The target was a 147-residue sequence from a Mycobacterium glycosyltransferase, possibly a single domain of the enzyme. The binder was a 91-residue minibinder with two helices.

Target sequence: MKFVLAAHGTRGDIEPCATVGAELRRRGHDVRMAVPPNLVGFVDAAGVPAVSYGPDTREQVVAVADFTHNALKVQNPVNFMRDLRELFVDGWAEMSRTLTSLADGADLLVTGQTYHGVVANVAEYYDIPVAGLHHFPVRVNGQLGVP

Starting binder sequence: GREFIRRLRKLERKYSRILYGILLQMAEVLARLGEALKDGDKPEIARAIRELKDLLKKEEEVNMEFDKEFDELFNEYLREMEEEERRGGSS

Predicted starting complex, target first:
């Protein structure tokens, strides 16, 4: 069978999906992953073919941290929420194109929590079932202390 | 410090191994779900979905146990640091 696993986040978010993908490959399935650019090498080393999609998560973490720090000084929460939302939405068109190309002929799509809406849209386009693995462990990390 | 870090790493390794076992089972269930969907086997689809839900719940329970053990370890570390500060000040 062909599985497409789409995950976006930190290494702690990607590693569980890569583990599931590697086991599916060991069982003889065709598995393709879509992950942040900075984590493609990690997933390839785990034995799963991966393509990059969405923003580099190191850059995204820095951008969110800088934005949050500056927002503590800003008095307009409406502009803050709009600008924060834009940091996450800008990559959707590219992510949709990448997943659409990858998911052709797939039997099941698997998604993490972040950007699961993009994965669901691609699944609907191809009429392919989608499974969510959004309960993967949340690591205790002050660096990632996004509320 | 160094003792806390050592104990924390042991705790992380313990729970990572348990979670790895759950992830291997999730892969098996996903493979069965995919096959059942292709075959239109509705009873097996329902069974695989229940199994996946149970594994996700088990994962959440393991994360809660890790958090509890981490909190206990961290609070013990804080109490030891406070006690050392008081003894250094009173001795």
């Amino acid at each position: 069978m062909k599985f497409v696993l789409a995950a976006h986040g930190t290494r702690g978010d990607i590693e569980p999906c890569a583990t599931v993908g590697a086991e599916l490959r060991r069982r003889g399935h065709d598995v393709r992953m879509a992950v942040p650019p900075n984590l493609v090498g990690f997933v390839d080393a785990a034995g799963v073919p991966a393509v990059s999609y969405g923003p580099d998560t190191r850059e995204q973490v820095v951008a969110v941290a800088d934005f949050t720090h500056n927002a503590l000084k800003v008095q307009n929460p409406v502009n803050f929420m709009r600008d924060l939302r834009e940091l996450f939405v800008d990559g959707w068109a590219e992510m949709s194109r990448t997943l659409t190309s990858l998911a052709d002929g797939a039997d099941l799509l698997v998604t993490g929590q972040t950007y699961h809406g993009v994965v669901a849209n691609v699944a609907e386009y191809y009429d392919i079932p989608v499974a969510g693995l959004h309960h993967f462990p949340v690591r205790v990390n002050g660096q990632l202390g996004v509320p | 410090g160094r003792e806390f870090i050592r104990r924390l790493r042991k705790l992380e390794r313990k729970y990572s191994r348990i979670l790895y076992g759950i992830l291997l089972q999730m892969a098996e269930v996903l493979a069965r779900l995919g096959e059942a969907l292709k075959d239109g086997d509705k009873p097996e689809i329902a069974r695989a979905i229940r199994e996946l839900k149970d594994l996700l719940k088990k994962e959440e329970e393991v994360n809660m146990e890790f958090d509890k053990e981490f909190d206990e370890l961290f609070n013990e570390y804080l109490r030891e640091m406070e006690e050392e500060e008081r003894r250094g000040g009173s001795s």

The site spanned a helical stretch of the target from Pro16 to Arg27, strand residues including Phe3, Leu108, Val110 and Val130 to Leu133, and the loop running on from His134. All structures and effects described here came from computation, and none was measured experimentally. Each design was made by mutating the best binder so far, termed the working design, and was compared with it. The starting binder could not be placed on the target with confidence.

Design 1 changed Ile5 to Arg in the first helix and Leu56 to Asn in the second, neither old residue having contacts that could be reliably assigned. The modelled interface improved, and this became the working design. Asn56 hydrogen-bonded to the backbone of the target's Gly132 and lay against His134, while Arg5 made no consistent contact. An amide can pair with exposed backbone as leucine cannot, which may have fixed the binder's position, although the two mutations were not tested separately.

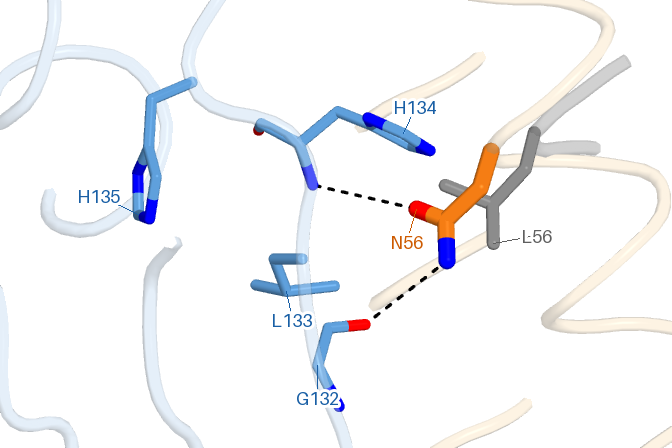
Leu56 to Asn near target residues Gly132 to His135, with the old side chain in gray, the new one in orange and the target's residues in blue. Dashes in these pictures mark polar contacts in a single prediction; a bond that most other predictions lack is treated as absent in the text.

Design 2 changed Gly34 to Ala, where the first helix only grazed the target's Met1. This mutation alone improved the modelled interface and was retained. The added methyl group rested on the target's Phe3 and Leu108, probably filling a small hydrophobic gap, and alanine also favors a helix more than glycine does.

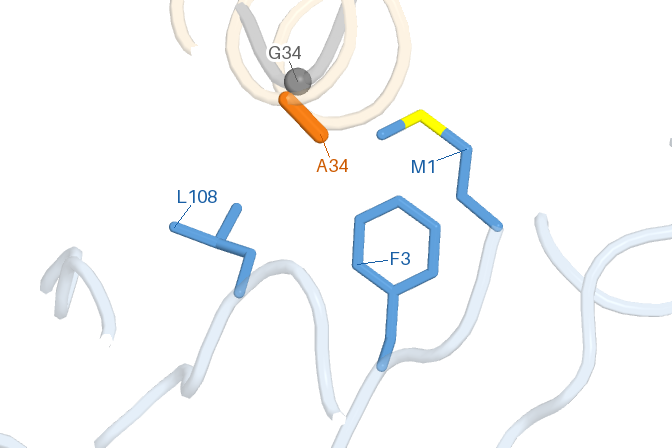
Gly34 to Ala beside the target's Met1, Phe3 and Leu108, with the old binder superimposed on the new pose.

Design 3 combined Leu23 to Tyr with Ala27 to Gly. Both faced the target helix, Leu23 contacting its Pro16, Thr19 and Val20, and Ala27 its Val20, Glu23 and Leu24. The modelled interface deteriorated sharply, and the pair was discarded. No reliable placement remained. Glycine may have removed close packing and loosened the helix, or tyrosine may have been too large; this design could not distinguish the two.

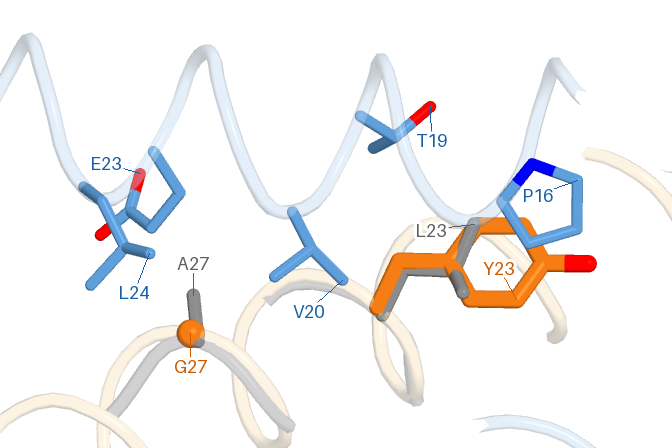
Leu23 to Tyr and Ala27 to Gly, shown with the target's Pro16, Thr19, Val20, Glu23 and Leu24.

Design 4 changed Leu30 to His, Ala31 to Met, Leu33 to Gly and Leu52 to Glu. Leu30 had sat against the target's Leu108 and Val110. The others made only light contact with the target: Ala31 with Phe3, Leu24 and His29, Leu33 with Ala131, and Leu52 with Ala131 and Gly132. A large deterioration of the modelled interface followed, and none of the mutations was kept. The binder no longer had a defined position. Replacing three leucines plausibly stripped hydrophobic surface from the side facing the target strands, but no single mutation could be blamed.

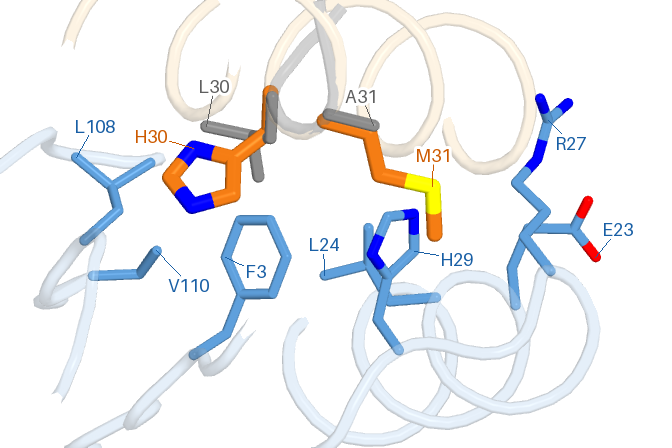
Leu30 to His and Ala31 to Met, superimposed on the earlier pose near the target's Leu24, Arg27, His29, Leu108 and Val110.

Design 5 changed Ile45 to Tyr, at a position in the second helix with no persistent target contact. The modelled interface was essentially unchanged, so the working design stood. Tyrosine found no regular partner either, consistent with a position outside the interface.

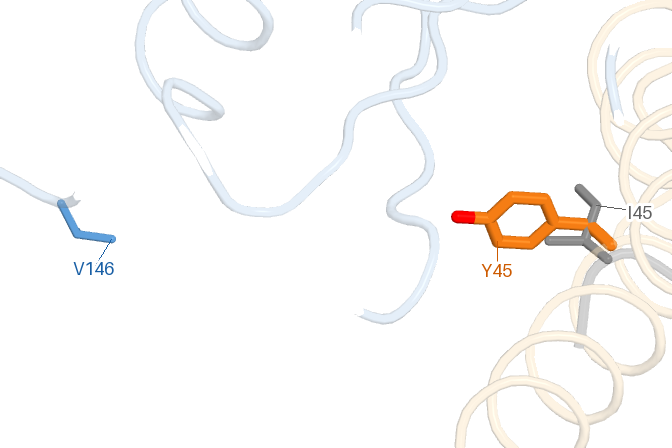
Ile45 to Tyr, shown with the target's Val146.

Design 6 paired Ala34 to Leu with Leu52 to Ile. Ala34 had rested on the target's Phe3 and Leu108, and Leu52 had brushed its Ala131 and Gly132. The modelled interface deteriorated severely, and the design was dropped. The binder could not be placed reliably. A space that suited a methyl group may have been too shallow for leucine, although the β-branched isoleucine could also have disturbed the second helix.

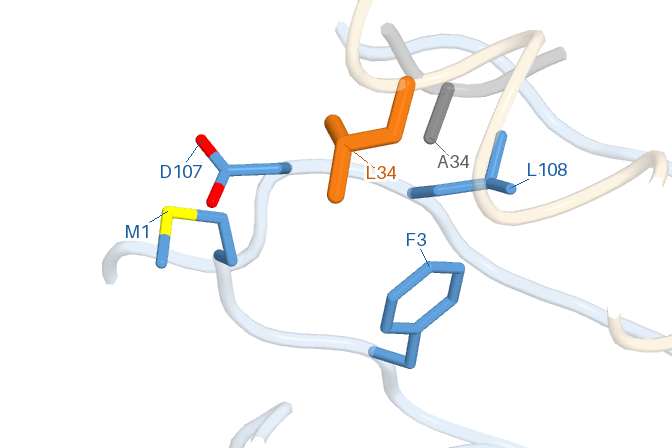
Ala34 to Leu, shown with the target's Met1, Phe3, Asp107 and Leu108.

Design 7 combined Ser16 to Asp with Leu23 to Tyr. Ser16 had no regular partner, whereas Leu23 lay on the target's Pro16, Thr19 and Val20. The modelled interface improved, and both mutations were carried forward. Asp16 formed a salt bridge with the target's Arg139, Tyr23 covered its Pro16 and Thr19, and the binder's Met26 gained contact with its Val20. Either the charge pairing or the broader packing could account for the gain. Since tyrosine was accommodated here, Gly27 became the likelier cause of the loss in design 3.

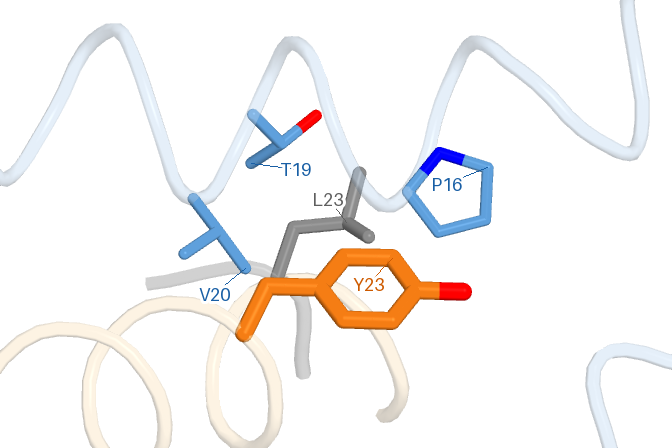
Leu23 to Tyr beside the target's Pro16, Thr19 and Val20.

Design 8 changed Ala31 to Asp, Leu37 to Val, Glu60 to Ala and Phe74 to Tyr. Ala31 had lightly touched the target's Met1, Phe3, Leu24 and His29, and Leu37 had lain against its Pro129; the other two had no lasting contacts. With these mutations the modelled interface improved, giving a new working design. Asp31 made a salt bridge to the target's Arg27 and both hydrogen-bonded to and pressed against its His29. Val37 still met the target's Pro129, Ala60 reached its Phe136, and the binder's Leu33 now lay on its Leu108, while Tyr74 stayed unengaged. The fit of a short acid to a basic, polar patch was an attractive explanation, but it was not isolated.

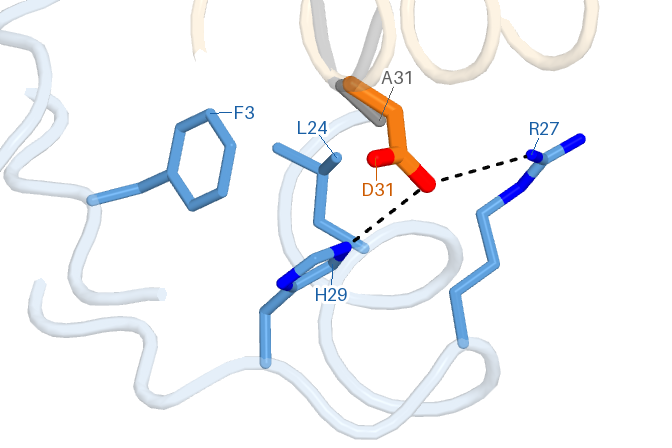
Ala31 to Asp, shown with the target's Phe3, Leu24, Arg27 and His29.

Design 9 changed Glu35 to Leu and Glu59 to Gln, residues that skimmed the target's Met1 and Pro16, respectively. The modelled interface held steady, and neither mutation was adopted. The replacements made the same marginal contacts, suggesting that these charges contributed little at this stage.

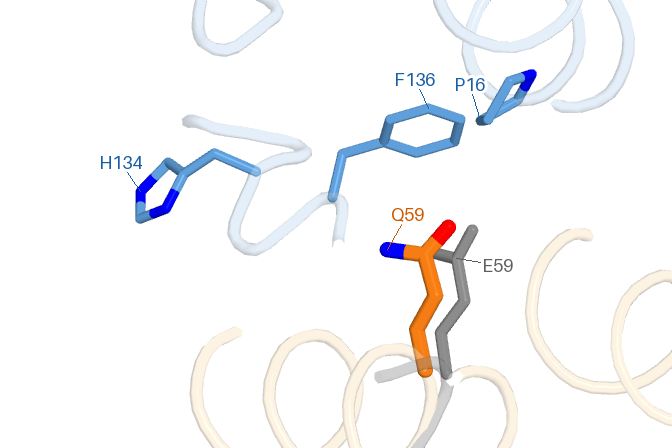
Glu59 to Gln near the target's Pro16, His134 and Phe136.

Design 10 combined Ala27 to Val with Leu30 to Tyr. Ala27 had been seated against the target's Val20, Glu23 and Leu24, and Leu30 against its Leu108 and Val110. The modelled interface deteriorated markedly, and the working design was left as it was. No dependable arrangement of the complex was found. Both mutations added bulk at positions already in close contact, so crowding at one or both was the likely cause.

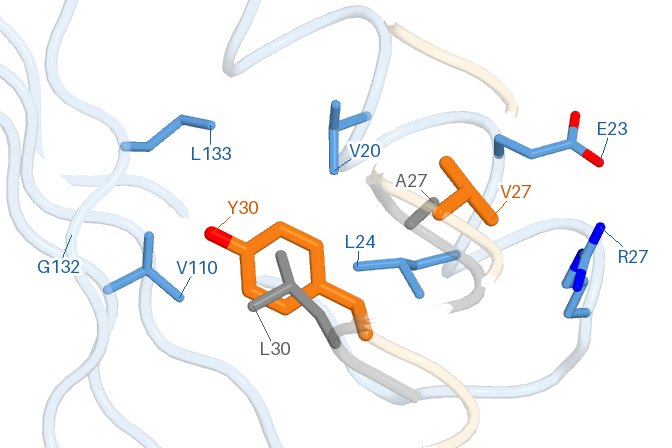
Ala27 to Val and Leu30 to Tyr, shown with the target's Val20, Glu23, Leu24, Arg27, Val110, Gly132 and Leu133.

Design 11 changed Phe4 to His and Glu28 to Val, which had contacted the target's Val146 and Arg27, respectively. There was no appreciable change in the modelled interface, and the mutations were not kept. His4 had no consistent partner, Val28 only grazed the target's Arg27, and the salt bridge from the binder's Asp16 to the target's Arg139 disappeared. These contacts therefore seemed individually modest in importance.

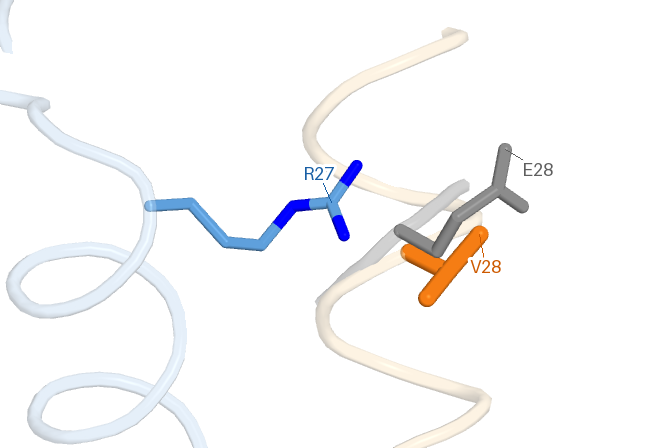
Glu28 to Val beside the target's Arg27.

Design 12 changed only Leu24 to Gln, where the leucine had lain along the target's Glu23. The modelled interface deteriorated, and leucine was retained. Gln24 made only faint contact with that glutamate, and the binder's Ala27 lost its contact with the target's Val20. Leucine probably covered the aliphatic part of the glutamate side chain better than the polar glutamine did.

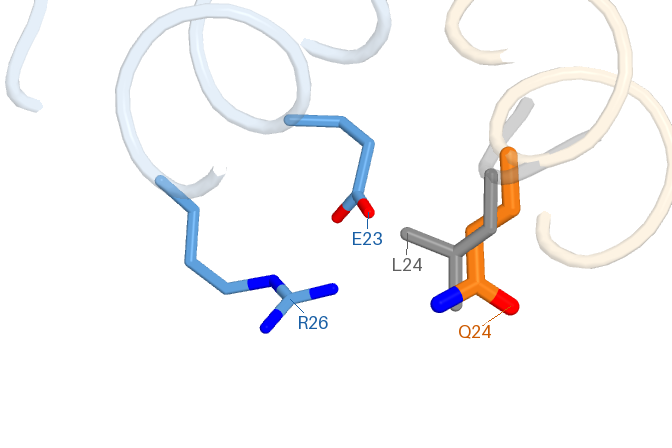
Leu24 to Gln, shown with the target's Glu23 and Arg26.

Design 13 changed Glu12 to His, at a position in slight contact with the target's Arg139 and Asn141. The modelled interface stayed much the same, as did the choice of working design. His12 made no steady contact. The binder's Ala27 again parted from the target's Val20, so that loss alone was unlikely to explain design 12.

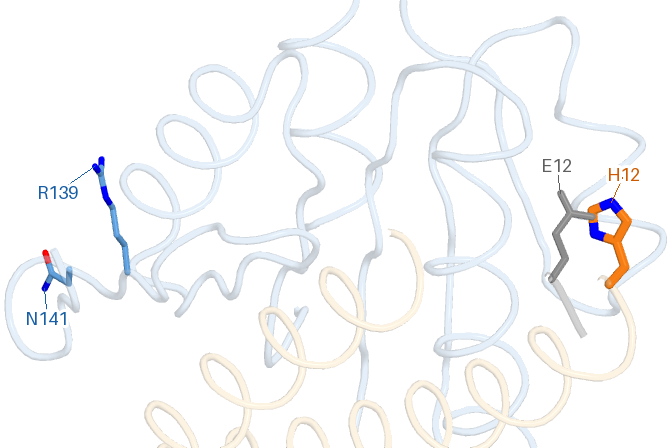
Glu12 to His near the target's Arg139 and Asn141.

Design 14 changed Ile49 to Arg and Asp67 to Asn, both in the second helix and both without regular target contacts. The modelled interface improved, and the pair entered the working design. Arg49 hydrogen-bonded to the backbone of the target's Val130, while Asn67 bonded to the backbone of its Val138 and Val140 and lay against Val140. Elsewhere, the binder's Tyr23, Leu30 and Glu59 gained packing on the target's Val20, packing on Leu133 and a hydrogen bond to His135, respectively, although Ala27 lost contact with Val20. Both new side chains can donate hydrogen bonds to backbone carbonyls, unlike isoleucine or charged aspartate, and they probably helped secure the helix at widely separated points.

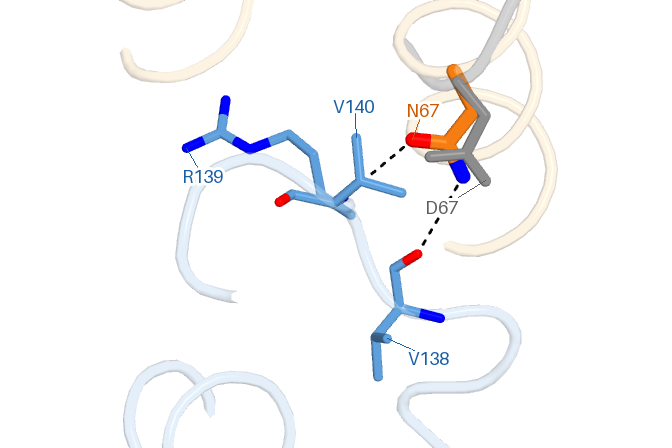
Asp67 to Asn beside the target's Val138, Arg139 and Val140.

Design 15 combined Ala27 to Phe with Asn67 to Glu. Ala27 had contacted the target's Glu23 and Leu24, and Asn67 had bonded to the backbone of its Val138 and Val140. The result was a steep deterioration of the modelled interface, and both mutations were rejected. The binder had no convincing placement. Phenylalanine probably could not fit between the helices, and glutamate lacked the amide donor, so either could have contributed.

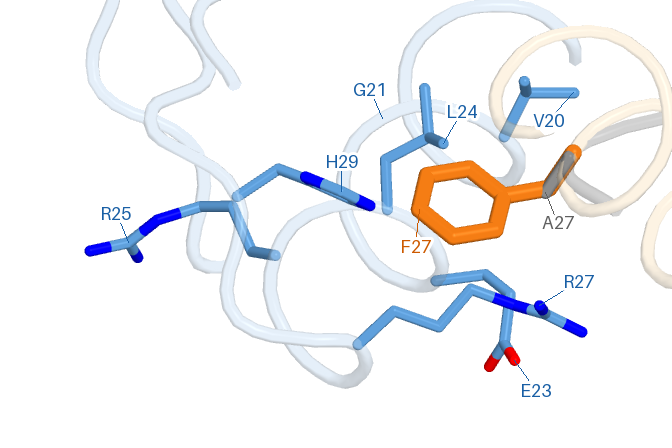
Ala27 to Phe, superimposed on the earlier pose near the target's Val20, Gly21, Glu23, Leu24 and Arg27.

Design 16 changed Leu8 to Tyr and Phe66 to Ser. Leu8 had no settled contact, while Phe66 covered the target's Arg139 and Val140. The modelled interface remained comparable, and the design was not taken forward. Neither new residue engaged the target. The binder also lost the packing of Leu19 on the target's Arg139, that of Leu30 on Leu133, and a hydrogen bond from Asn63 to the Pro137 backbone. The contacts did not explain why these losses cost so little.

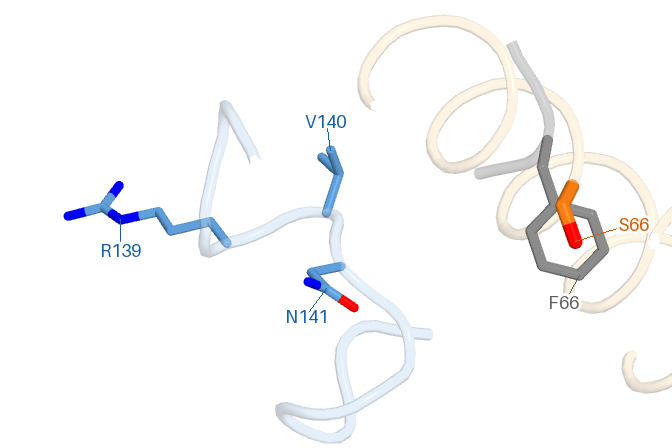
Phe66 to Ser, shown with the target's Arg139, Val140 and Asn141.

Design 17 changed Tyr15 to Glu and Glu35 to Met, which had lightly touched the target's Arg139 and Met1, respectively. The modelled interface neither improved nor deteriorated appreciably, and the working design stood. Glu15 lay against the target's Arg139 and formed a salt bridge with it, and Met35 settled on its Met1, but the binder's Leu19 lost contact with Arg139. A further acid may have added little at an arginine already paired with the binder's Asp16.

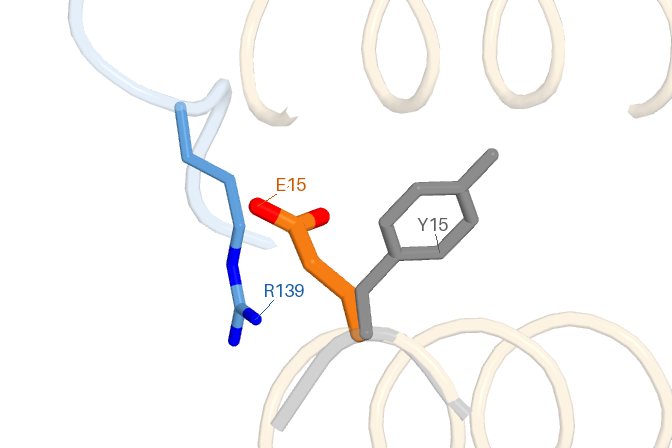
Tyr15 to Glu beside the target's Arg139.

Design 18 changed Glu35 to Asp, Glu59 to Lys, Phe66 to Pro and Phe70 to Thr. Glu35 had grazed the target's Met1, and Glu59 had hydrogen-bonded to and lain against its His135. Phe66 had covered the target's Arg139 and Val140, and Phe70 its Val140. The modelled interface deteriorated, and the mutations were set aside. Asp35 contacted the target's Met1, but Lys59 only brushed its Pro16 and Leu133 to His135, and Pro66 and Thr70 made no steady contact. The binder's Ala27 regained the target's Val20, while Tyr23 lost it, and both Asp16 and Leu19 lost Arg139. Because serine had been tolerated at position 66, helix distortion by proline, the charge reversal or removal of both aromatic rings seemed more likely causes than the loss of Phe66 alone.

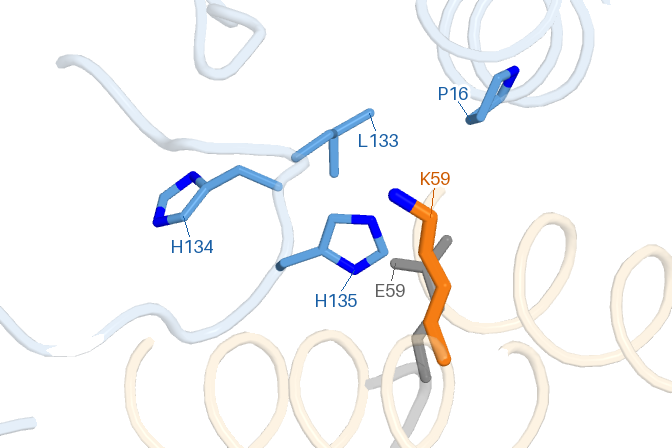
Glu59 to Lys, shown with the target's Pro16, Leu133, His134 and His135.

The best binder overall was design 14, whose modelled interface was confidently placed and greatly improved over the start. It carried Arg5, Asp16, Tyr23, Asp31, Ala34, Val37, Arg49, Asn56, Ala60, Asn67 and Tyr74 in place of the original residues.

Final binder sequence: GREFRRRLRKLERKYDRILYGIYLQMAEVLDRLAEAVKDGDKPEIARARRELKDLNKKEAEVNMEFNKEFDELYNEYLREMEEEERRGGSS

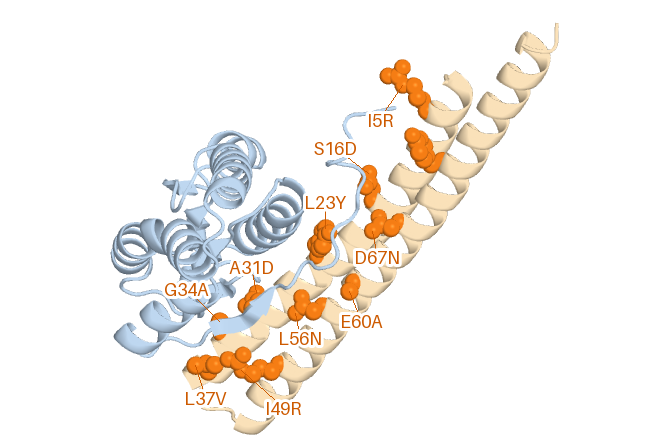
The final complex, with the target in pale blue, the binder in pale orange and side chains that differ from the start as orange spheres.

The predictions favored a first helix with closely fitted, mostly hydrophobic side chains. The binder's Tyr23, Leu24, Met26 and Ala27 covered the target helix, while Leu30, Leu33 and Ala34 met the strand surface formed by the target's Phe3, Leu108, Val110 and Leu133. Alanine over glycine at position 34 and leucine over glutamine at position 24 were the preferences shown by single mutations. Acids at binder positions 16 and 31 complemented the target's Arg139 and Arg27, although the former salt bridge could be lost at little cost.

On the second helix, the predictions favored polar side chains able to hydrogen-bond to exposed target backbone: Arg49 to Val130, Asn56 to Gly132 and His134, Asn63 to Pro137, and Asn67 to Val138 and Val140. The binder's Glu59 paired with the target's His135, and its Phe66 and Phe70 covered Val140. The changes to avoid, each tested only in combination, were replacing the binder's Ala27, Leu30 or Leu52, enlarging Ala34, exchanging Asn67 for an acid, and placing proline within the second helix.